Biochemist: How does an antibody grip a surface where exposed aromatic and aliphatic side chains lie among charges of both signs?

Structural biologist: It has to cover the greasy parts while leaving polar groups with partners or water. That is the problem posed by this site on a heterokaryon incompatibility domain-containing protein from Hortaea werneckii. The structures and binding effects we discuss are all inferred by computation, not observed.

Biochemist: The target sequence is: MDLAQNRDGTVQKLWPLDRGSIWKPLDKEKREIRILLLQPSEEEDDALYADLEVVSLDSKPEYKAISYVWGDASDTTVMFLNGGRAIEITRSLATALRRFRDSKVFVALWADAVCINQADLQERADQVRIMGKIFAAAVQVNVWLGRLSDRGWYEPFHNFYKATDMPPTEEILQRLEFFF

The starting Fv, numbered sequentially along each chain, is: VH: EVQLQESGPSLVKPSQTLSLTCSVTGDPRDDLPYSWIRKFPGNKLEYMGYINDKGNTRYHPSLKSRISITRDTSKNQYYLQLNSVTTEDTATYYCASGELDVWGAGTTVTVSS VL: DIVLTQSPATLSVTPGDSVSLSCRASQSIRDFLHWYQQKSHESPRLLIKYTKYRESGIPSRFSGSGSGTDFTLSINSVETEDFGMYFCQQSEEFPPTFGGGTKLEIK

Computed backbone of the complex, before any changes:
Amino acid sequence: MDLAQNRDGTVQKLWPLDRGSIWKPLDKEKREIRILLLQPSEEEDDALYADLEVVSLDSKPEYKAISYVWGDASDTTVMFLNGGRAIEITRSLATALRRFRDSKVFVALWADAVCINQADLQERADQVRIMGKIFAAAVQVNVWLGRLSDRGWYEPFHNFYKATDMPPTEEILQRLEFFF
Amino acid sequence: EVQLQESGPSLVKPSQTLSLTCSVTGDPRDDLPYSWIRKFPGNKLEYMGYINDKGNTRYHPSLKSRISITRDTSKNQYYLQLNSVTTEDTATYYCASGELDVWGAGTTVTVSS
Amino acid sequence: DIVLTQSPATLSVTPGDSVSLSCRASQSIRDFLHWYQQKSHESPRLLIKYTKYRESGIPSRFSGSGSGTDFTLSINSVETEDFGMYFCQQSEEFPPTFGGGTKLEIK
């Protein structure tokens, strides 16, 4: 098994074939984030395809942010970015994306696992620093509760507050929608 | 649409270096890796290695001592060199891009005296 | 290296028949199994990626299933353009490896 050690000492599996540069660099000075443009599909079980688009928060992009528990990191499936480049995502996120996918139109979403280059420690730190602003700027925050048997409904809500280090404001609370 | 075309000699003598070129036209997909794969007589496929968009390479362990994959980004070309060939290197050679979703037409190379 | 064993080596069928091609891995490759078609004098064509996802432009009569070590490519109602070689390929570990192929030929 091919493994690599991250700079923080964690170990990750190397993909057997290099998939190129999926995450184009973000410009911190322009307050850039990535938006996941989820491709529509008429069948729920169809493959997940999406494009990543770099935008500035200052351009007031319209998107829905996803709040969810990442789940078991070892329980993964694939989705396809930018014309077919495979990445692994947790099954929890895949299920949420299938729930939020529209049958006819692209849906603009933000999810930290995909929209942040998790292997880039500097970008991760920069994006976490502004994560509260990312959620606050979203037109809606989709709280994925997961399957009832997983007892995960309260954890997504709790993790939202923990990850953003934000007290709930009336504006943010009014934008929350709960899904299962 | 991306298109790939291999070119190079069809006959190489034992102990010489086999040199092949993969030319990319259409959408160059130059942010993806490019791979070399060969098909031996008898339909056995062997993955040889890749070069990625940063210029980093990875080679099949059995070929590591004699293979070199390089690229010229200005020409959208990728190159295979295989040193010290023997008759066992006789095969059809393919280049492929990405996760092997697009392949070239292949070029047959015979290693013979 | 992970060994992929395809069976049968040859299938002789009449157009309209439905067939299944088997690919077995020497160790678990999860769902990281891909299927290719190669007709005479042509390049390989990706049919199915990650066990079950058809590549764009591939007819719906092709489907894939399996997981772990046992995988199947199914062709429902074989058409004359389907005759040729079929290969499986794993991408779980480097180097990627290929099965020995199944030849689909007209009876």

What does VH G98K, in CDR-H3, do?

Structural biologist: It underperforms in silico by a wide margin. The glycine only grazes target L17, whereas lysine lies against target W15. The pose shifts, and VH D31 loses its salt bridge to target R85. There may be too little room for a long side chain.

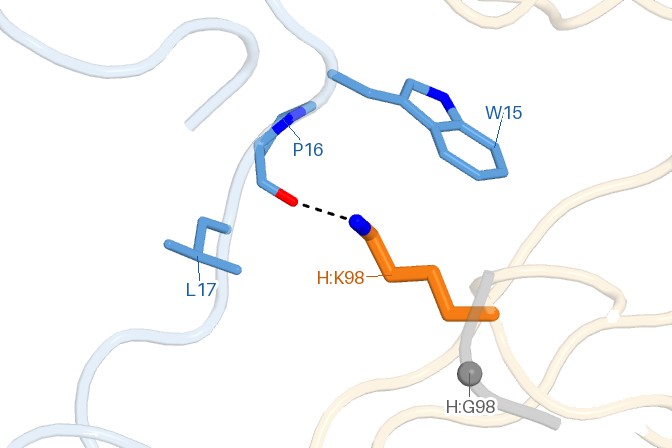
VH G98K near target W15, P16 and L17, with the old binder laid onto the new pose, the old side chain gray, the new orange and target residues blue. Dashes in these pictures mark polar contacts in a single prediction; the text counts only contacts that most of the models share.

Biochemist: What about VH P33Y in CDR-H1 with VL Y53F in CDR-L2?

Structural biologist: The predicted effect is strongly negative. The proline rests on target D18 and R19, and the tyrosine on target A47 and F80. The candidate has no reliable pose, so I cannot blame either the added bulk or the missing hydroxyl.

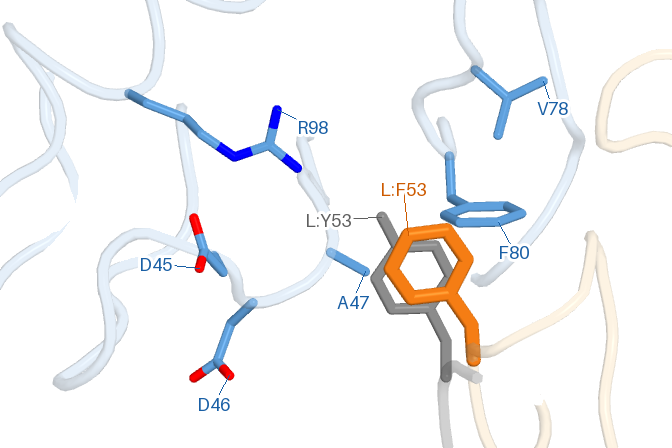
VL Y53F with target D45, D46, A47, V78, F80 and R98.

Biochemist: And VL R30Y, in CDR-L1?

Structural biologist: That is a far poorer predicted binder. Arginine forms a salt bridge with target E88, despite the like charge of target K13 nearby. With tyrosine the placement is uncertain, but losing the charge pair plausibly costs more than relieving the repulsion gains.

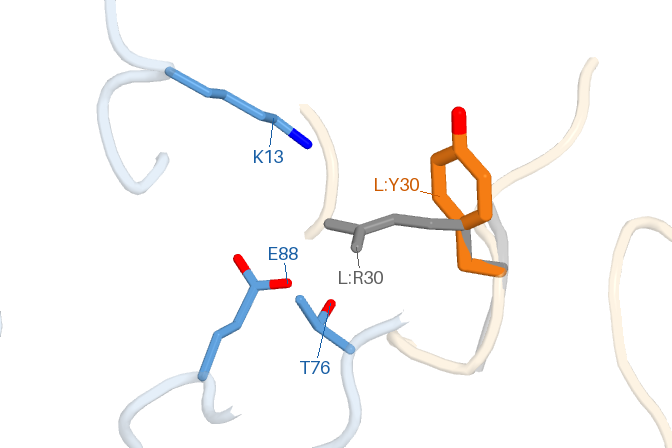
VL R30Y laid onto the earlier pose, beside target K13, T76 and E88.

Biochemist: What if that position stays positive, with VL R30K?

Structural biologist: The modelled interaction gets weaker, though less drastically. Lysine keeps the bridge to target E88 and adds a hydrogen bond to target T76, but VH D31 and K54 lose theirs to target S21. Charge seems to be only part of the requirement; arginine's shape may matter too.

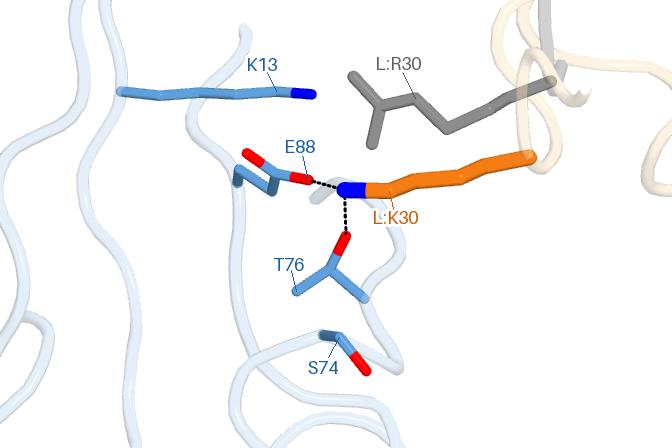
VL R30K with target K13, S74, T76 and E88.

Biochemist: How does VH P33R fare alongside VL D31Y, in CDR-L1?

Structural biologist: This candidate outperforms the start in silico, and both mutations enter the baseline. In a shifted pose, VH R33 trades proline's contacts for packing on target W15 and hydrogen bonds to the backbone of target L14 and P16. VL D31 has no steady partner, but Y31 lies along target T76, T77 and V78, hydrogen-bonding to T76, E88 and the T77 backbone. Tyrosine suits a strand surface that is partly greasy and partly polar, though I cannot divide the credit between the mutations.

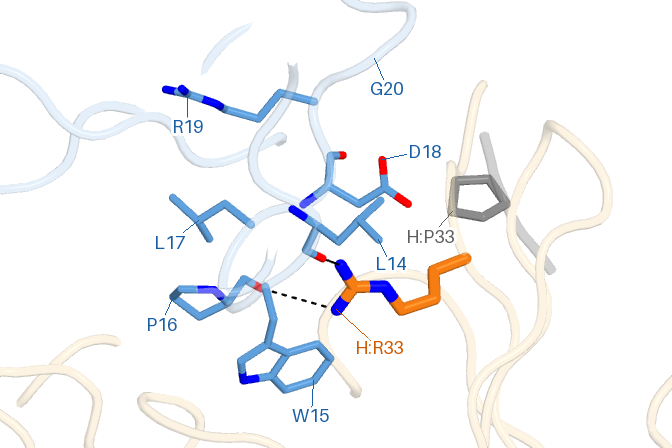
VH P33R with the target stretch from L14 to G20.

Biochemist: What happens with VL F32W, also in CDR-L1?

Structural biologist: It is expected to be a much weaker binder. Phenylalanine in the baseline touches target P16, L17 and E88. Tryptophan keeps P16 and E88 but loses L17, suggesting that the larger ring fits less well.

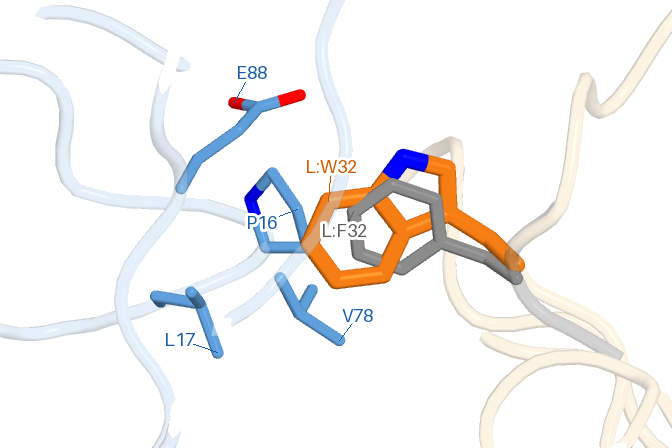
VL F32W with target P16, L17, V78 and E88.

Biochemist: And VL Y50L, in CDR-L2?

Structural biologist: The modelled interaction gets far weaker. Tyrosine covers a hydrophobic patch made of target L17, V78, F80 and A86. Leucine yields no dependable pose, perhaps because it lacks the breadth to span that patch.

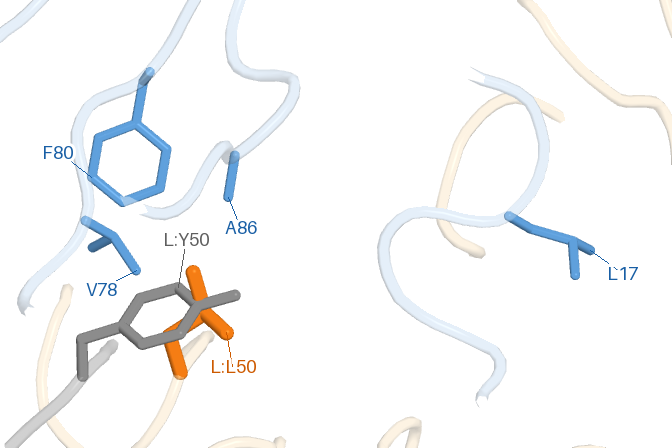
VL Y50L with target L17, V78, F80 and A86.

Biochemist: What does VH R33K do?

Structural biologist: It underperforms the baseline badly in silico. Lysine loses arginine's hydrogen bonds to the target L14 and P16 backbone and only brushes W15. VL S91 also loses its backbone hydrogen bond to target W15. With charge unchanged, the likely difference is the flat guanidinium group, which can donate in several directions.

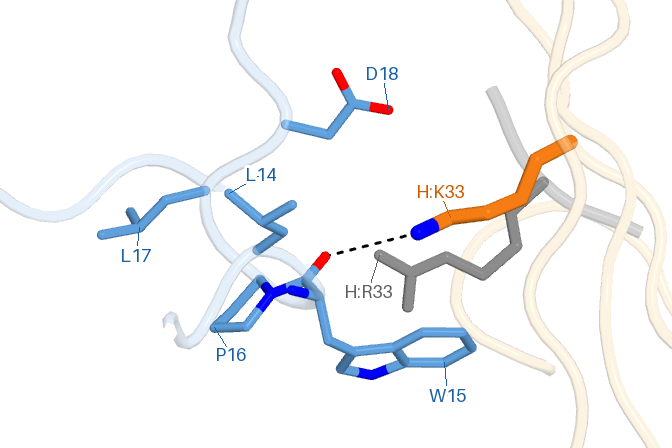
VH R33K with the target stretch from L14 to D18.

Biochemist: How about VH Y50R, in CDR-H2?

Structural biologist: The predicted effect is large and negative. This tyrosine packs against target W15, and the arginine candidate cannot be placed with confidence. A neutral aromatic ring probably suits that spot better than a flexible cation.

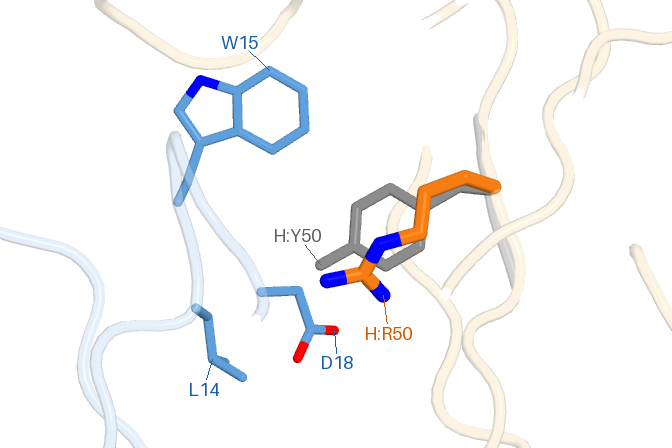
VH Y50R laid onto the earlier pose, beside target L14, W15 and D18.

Biochemist: And VL L33F, in CDR-L1?

Structural biologist: It is a better predicted binder and joins the baseline. Neither leucine nor phenylalanine touches the target steadily, so contacts do not explain the gain. The ring might support the loop carrying VL R30, Y31 and F32, but that is conjecture.

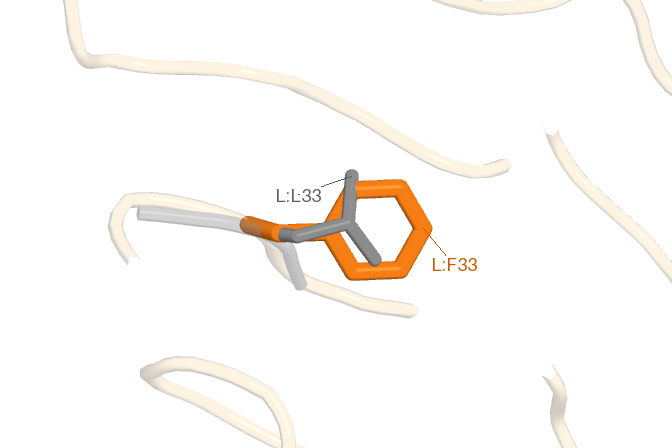
VL L33F, with no target residue close enough to be drawn.

Biochemist: What comes of VL F32L, next door?

Structural biologist: A much weaker binder is expected. No trustworthy pose replaces phenylalanine's packing on target P16, L17 and E88. Since both larger tryptophan and smaller leucine fall short, the position appears to favor phenylalanine's particular size and shape.

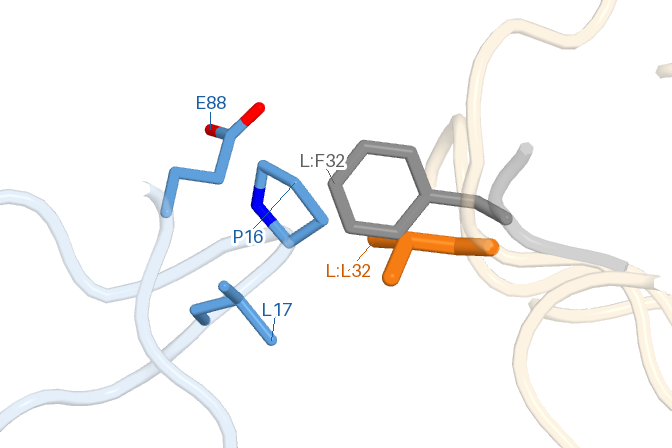
VL F32L laid onto the earlier pose, beside target P16, L17 and E88.

Biochemist: Take VH E99A in CDR-H3 with VL S91I in CDR-L3.

Structural biologist: Together they underperform heavily in silico. The glutamate only skims target L17 and A86, while the serine makes a backbone hydrogen bond with target W15. Branched isoleucine could crowd that close approach, but the pose is uncertain and either mutation could be responsible.

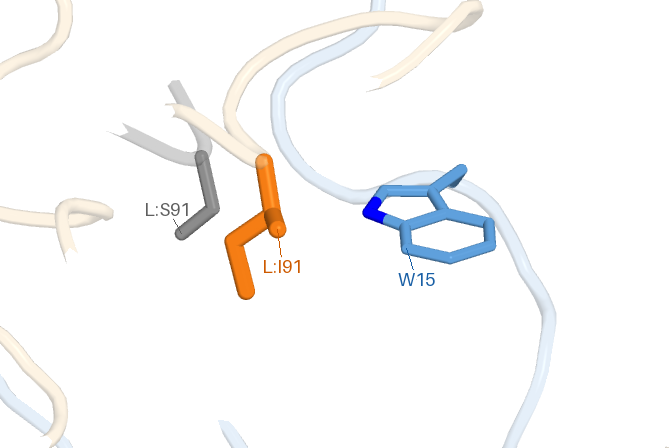
VL S91I with target W15.

Biochemist: And VH E99Y with VL E92I, in those same loops?

Structural biologist: The pair makes a far poorer predicted binder, without a reliable pose. Both glutamates touch lightly, VH E99 at target L17 and A86 and VL E92 at target W15 and P16, so their contacts explain little. Removing the negative charges may matter, but neither mutation is isolated.

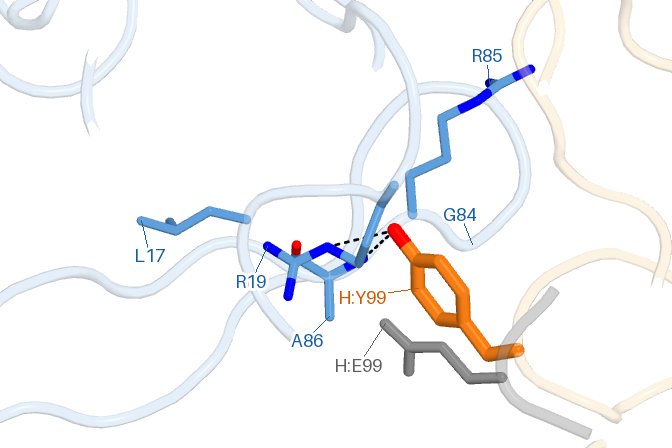
VH E99Y with target L17, R19, G84, R85 and A86.

Biochemist: What about VH N52Q in CDR-H2 with VL F94R in CDR-L3?

Structural biologist: The modelled interaction weakens sharply, and no convincing pose emerges. In the baseline, the asparagine hydrogen-bonds to target D18 and the phenylalanine packs on target W15. A longer amide could overshoot its partner, or arginine could cover the indole poorly; this candidate cannot separate the two.

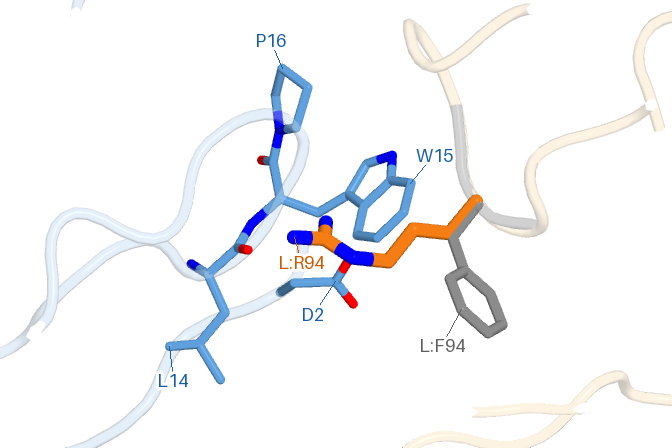
VL F94R laid onto the earlier pose, beside target D2, L14, W15 and P16.

Biochemist: How does VH D31F in CDR-H1 fare with the framework mutation VL K49Y?

Structural biologist: Their predicted effect is strongly negative. The aspartate sits at the edge of target R85, while the lysine hydrogen-bonds to target Y49 and lies against target F80. Both charges give way to bulky rings, but with the placement uncertain I cannot say which does the harm.

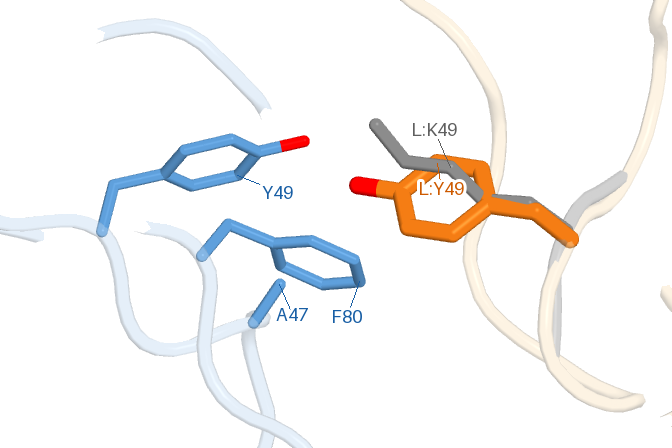
VL K49Y laid onto the earlier pose, beside target A47, Y49 and F80.

Biochemist: And VL F94M on its own?

Structural biologist: It is expected to be a weaker binder. Methionine still packs on target W15, but the pose shifts. VH D31 gains a salt bridge to target R85, while VH R33 and N52 lose hydrogen bonds to target L14 and D18, respectively. A rigid ring may set the register better than a flexible chain.

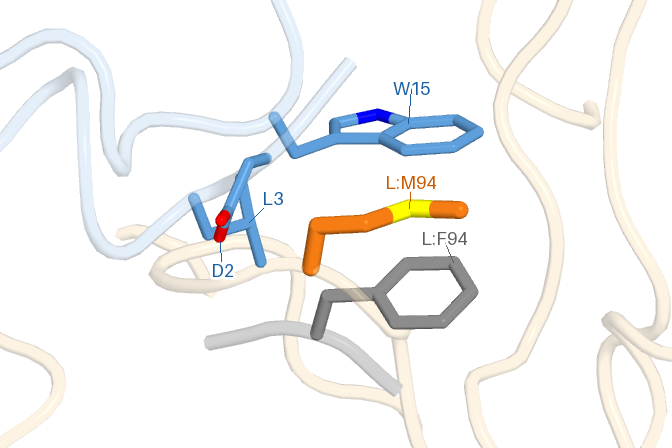
VL F94M with target D2, L3 and W15.

Biochemist: What does VH R58I do, in CDR-H2?

Structural biologist: It outperforms the baseline in silico and is kept. Arginine's salt bridge to target D2 disappears, and isoleucine merely grazes target M1 and D2. VH D31 gains a salt bridge to target R85, while VH R33 lets go of target L14 and W15 and settles against R85 despite their like charges. Releasing the target's N-terminus may allow better seating, though the contacts do not clearly explain the gain.

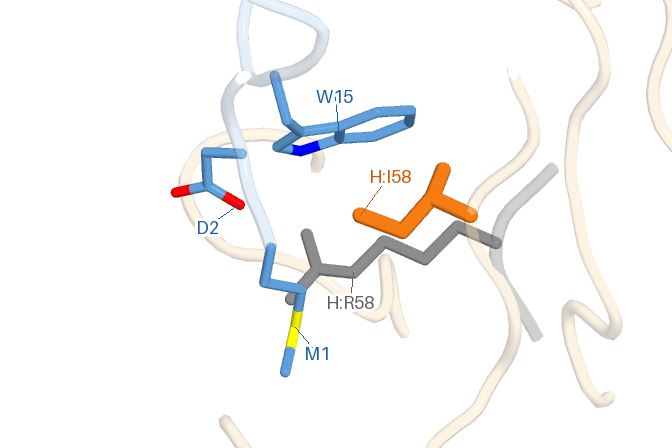
VH R58I with target M1, D2 and W15.

Biochemist: Which design comes out best overall?

Structural biologist: The one carrying VH P33R and R58I with VL D31Y and L33F. It is a far better predicted binder than the start, with a confidently modelled interface.

Its sequence is: VH: EVQLQESGPSLVKPSQTLSLTCSVTGDPRDDLRYSWIRKFPGNKLEYMGYINDKGNTIYHPSLKSRISITRDTSKNQYYLQLNSVTTEDTATYYCASGELDVWGAGTTVTVSS VL: DIVLTQSPATLSVTPGDSVSLSCRASQSIRYFFHWYQQKSHESPRLLIKYTKYRESGIPSRFSGSGSGTDFTLSINSVETEDFGMYFCQQSEEFPPTFGGGTKLEIK

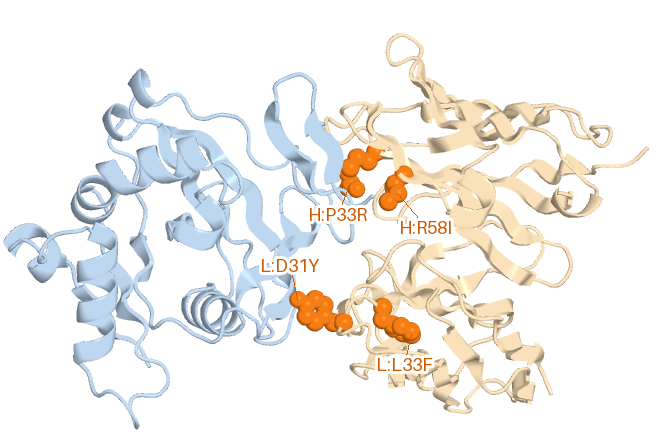
The final complex, with the target pale blue, the binder pale orange and side chains that differ from the start as orange spheres.

Biochemist: So what does this target want from a binder?

Structural biologist: The predictions favor well-fitted aromatic rings. VL F32 covers target P16 and L17, and VL Y50 and Y53 cover target V78 and F80, with VL K49 alongside. VL Y31 combines packing and hydrogen bonding along target T76 to V78. Target W15 is surrounded by VH Y47 and VL F94 and P96, with a backbone hydrogen bond from VL S91.

Around those rings, they favor matched polar partners: VL R30 for target E88, VH D31 and E99 for target R85, and VH Y50 and N52 for target D18. Arginine is preferred to lysine at VL 30 and VH 33, although the contacts of VH R33 vary with the pose. Phenylalanine at VL 33 and isoleucine at VH 58 are favored despite little or no direct contact, and the salt bridge to target D2 appears dispensable.

They argue against resizing VL F32, replacing the ring of either Y50 or of VL F94, and putting lysine at VH 98.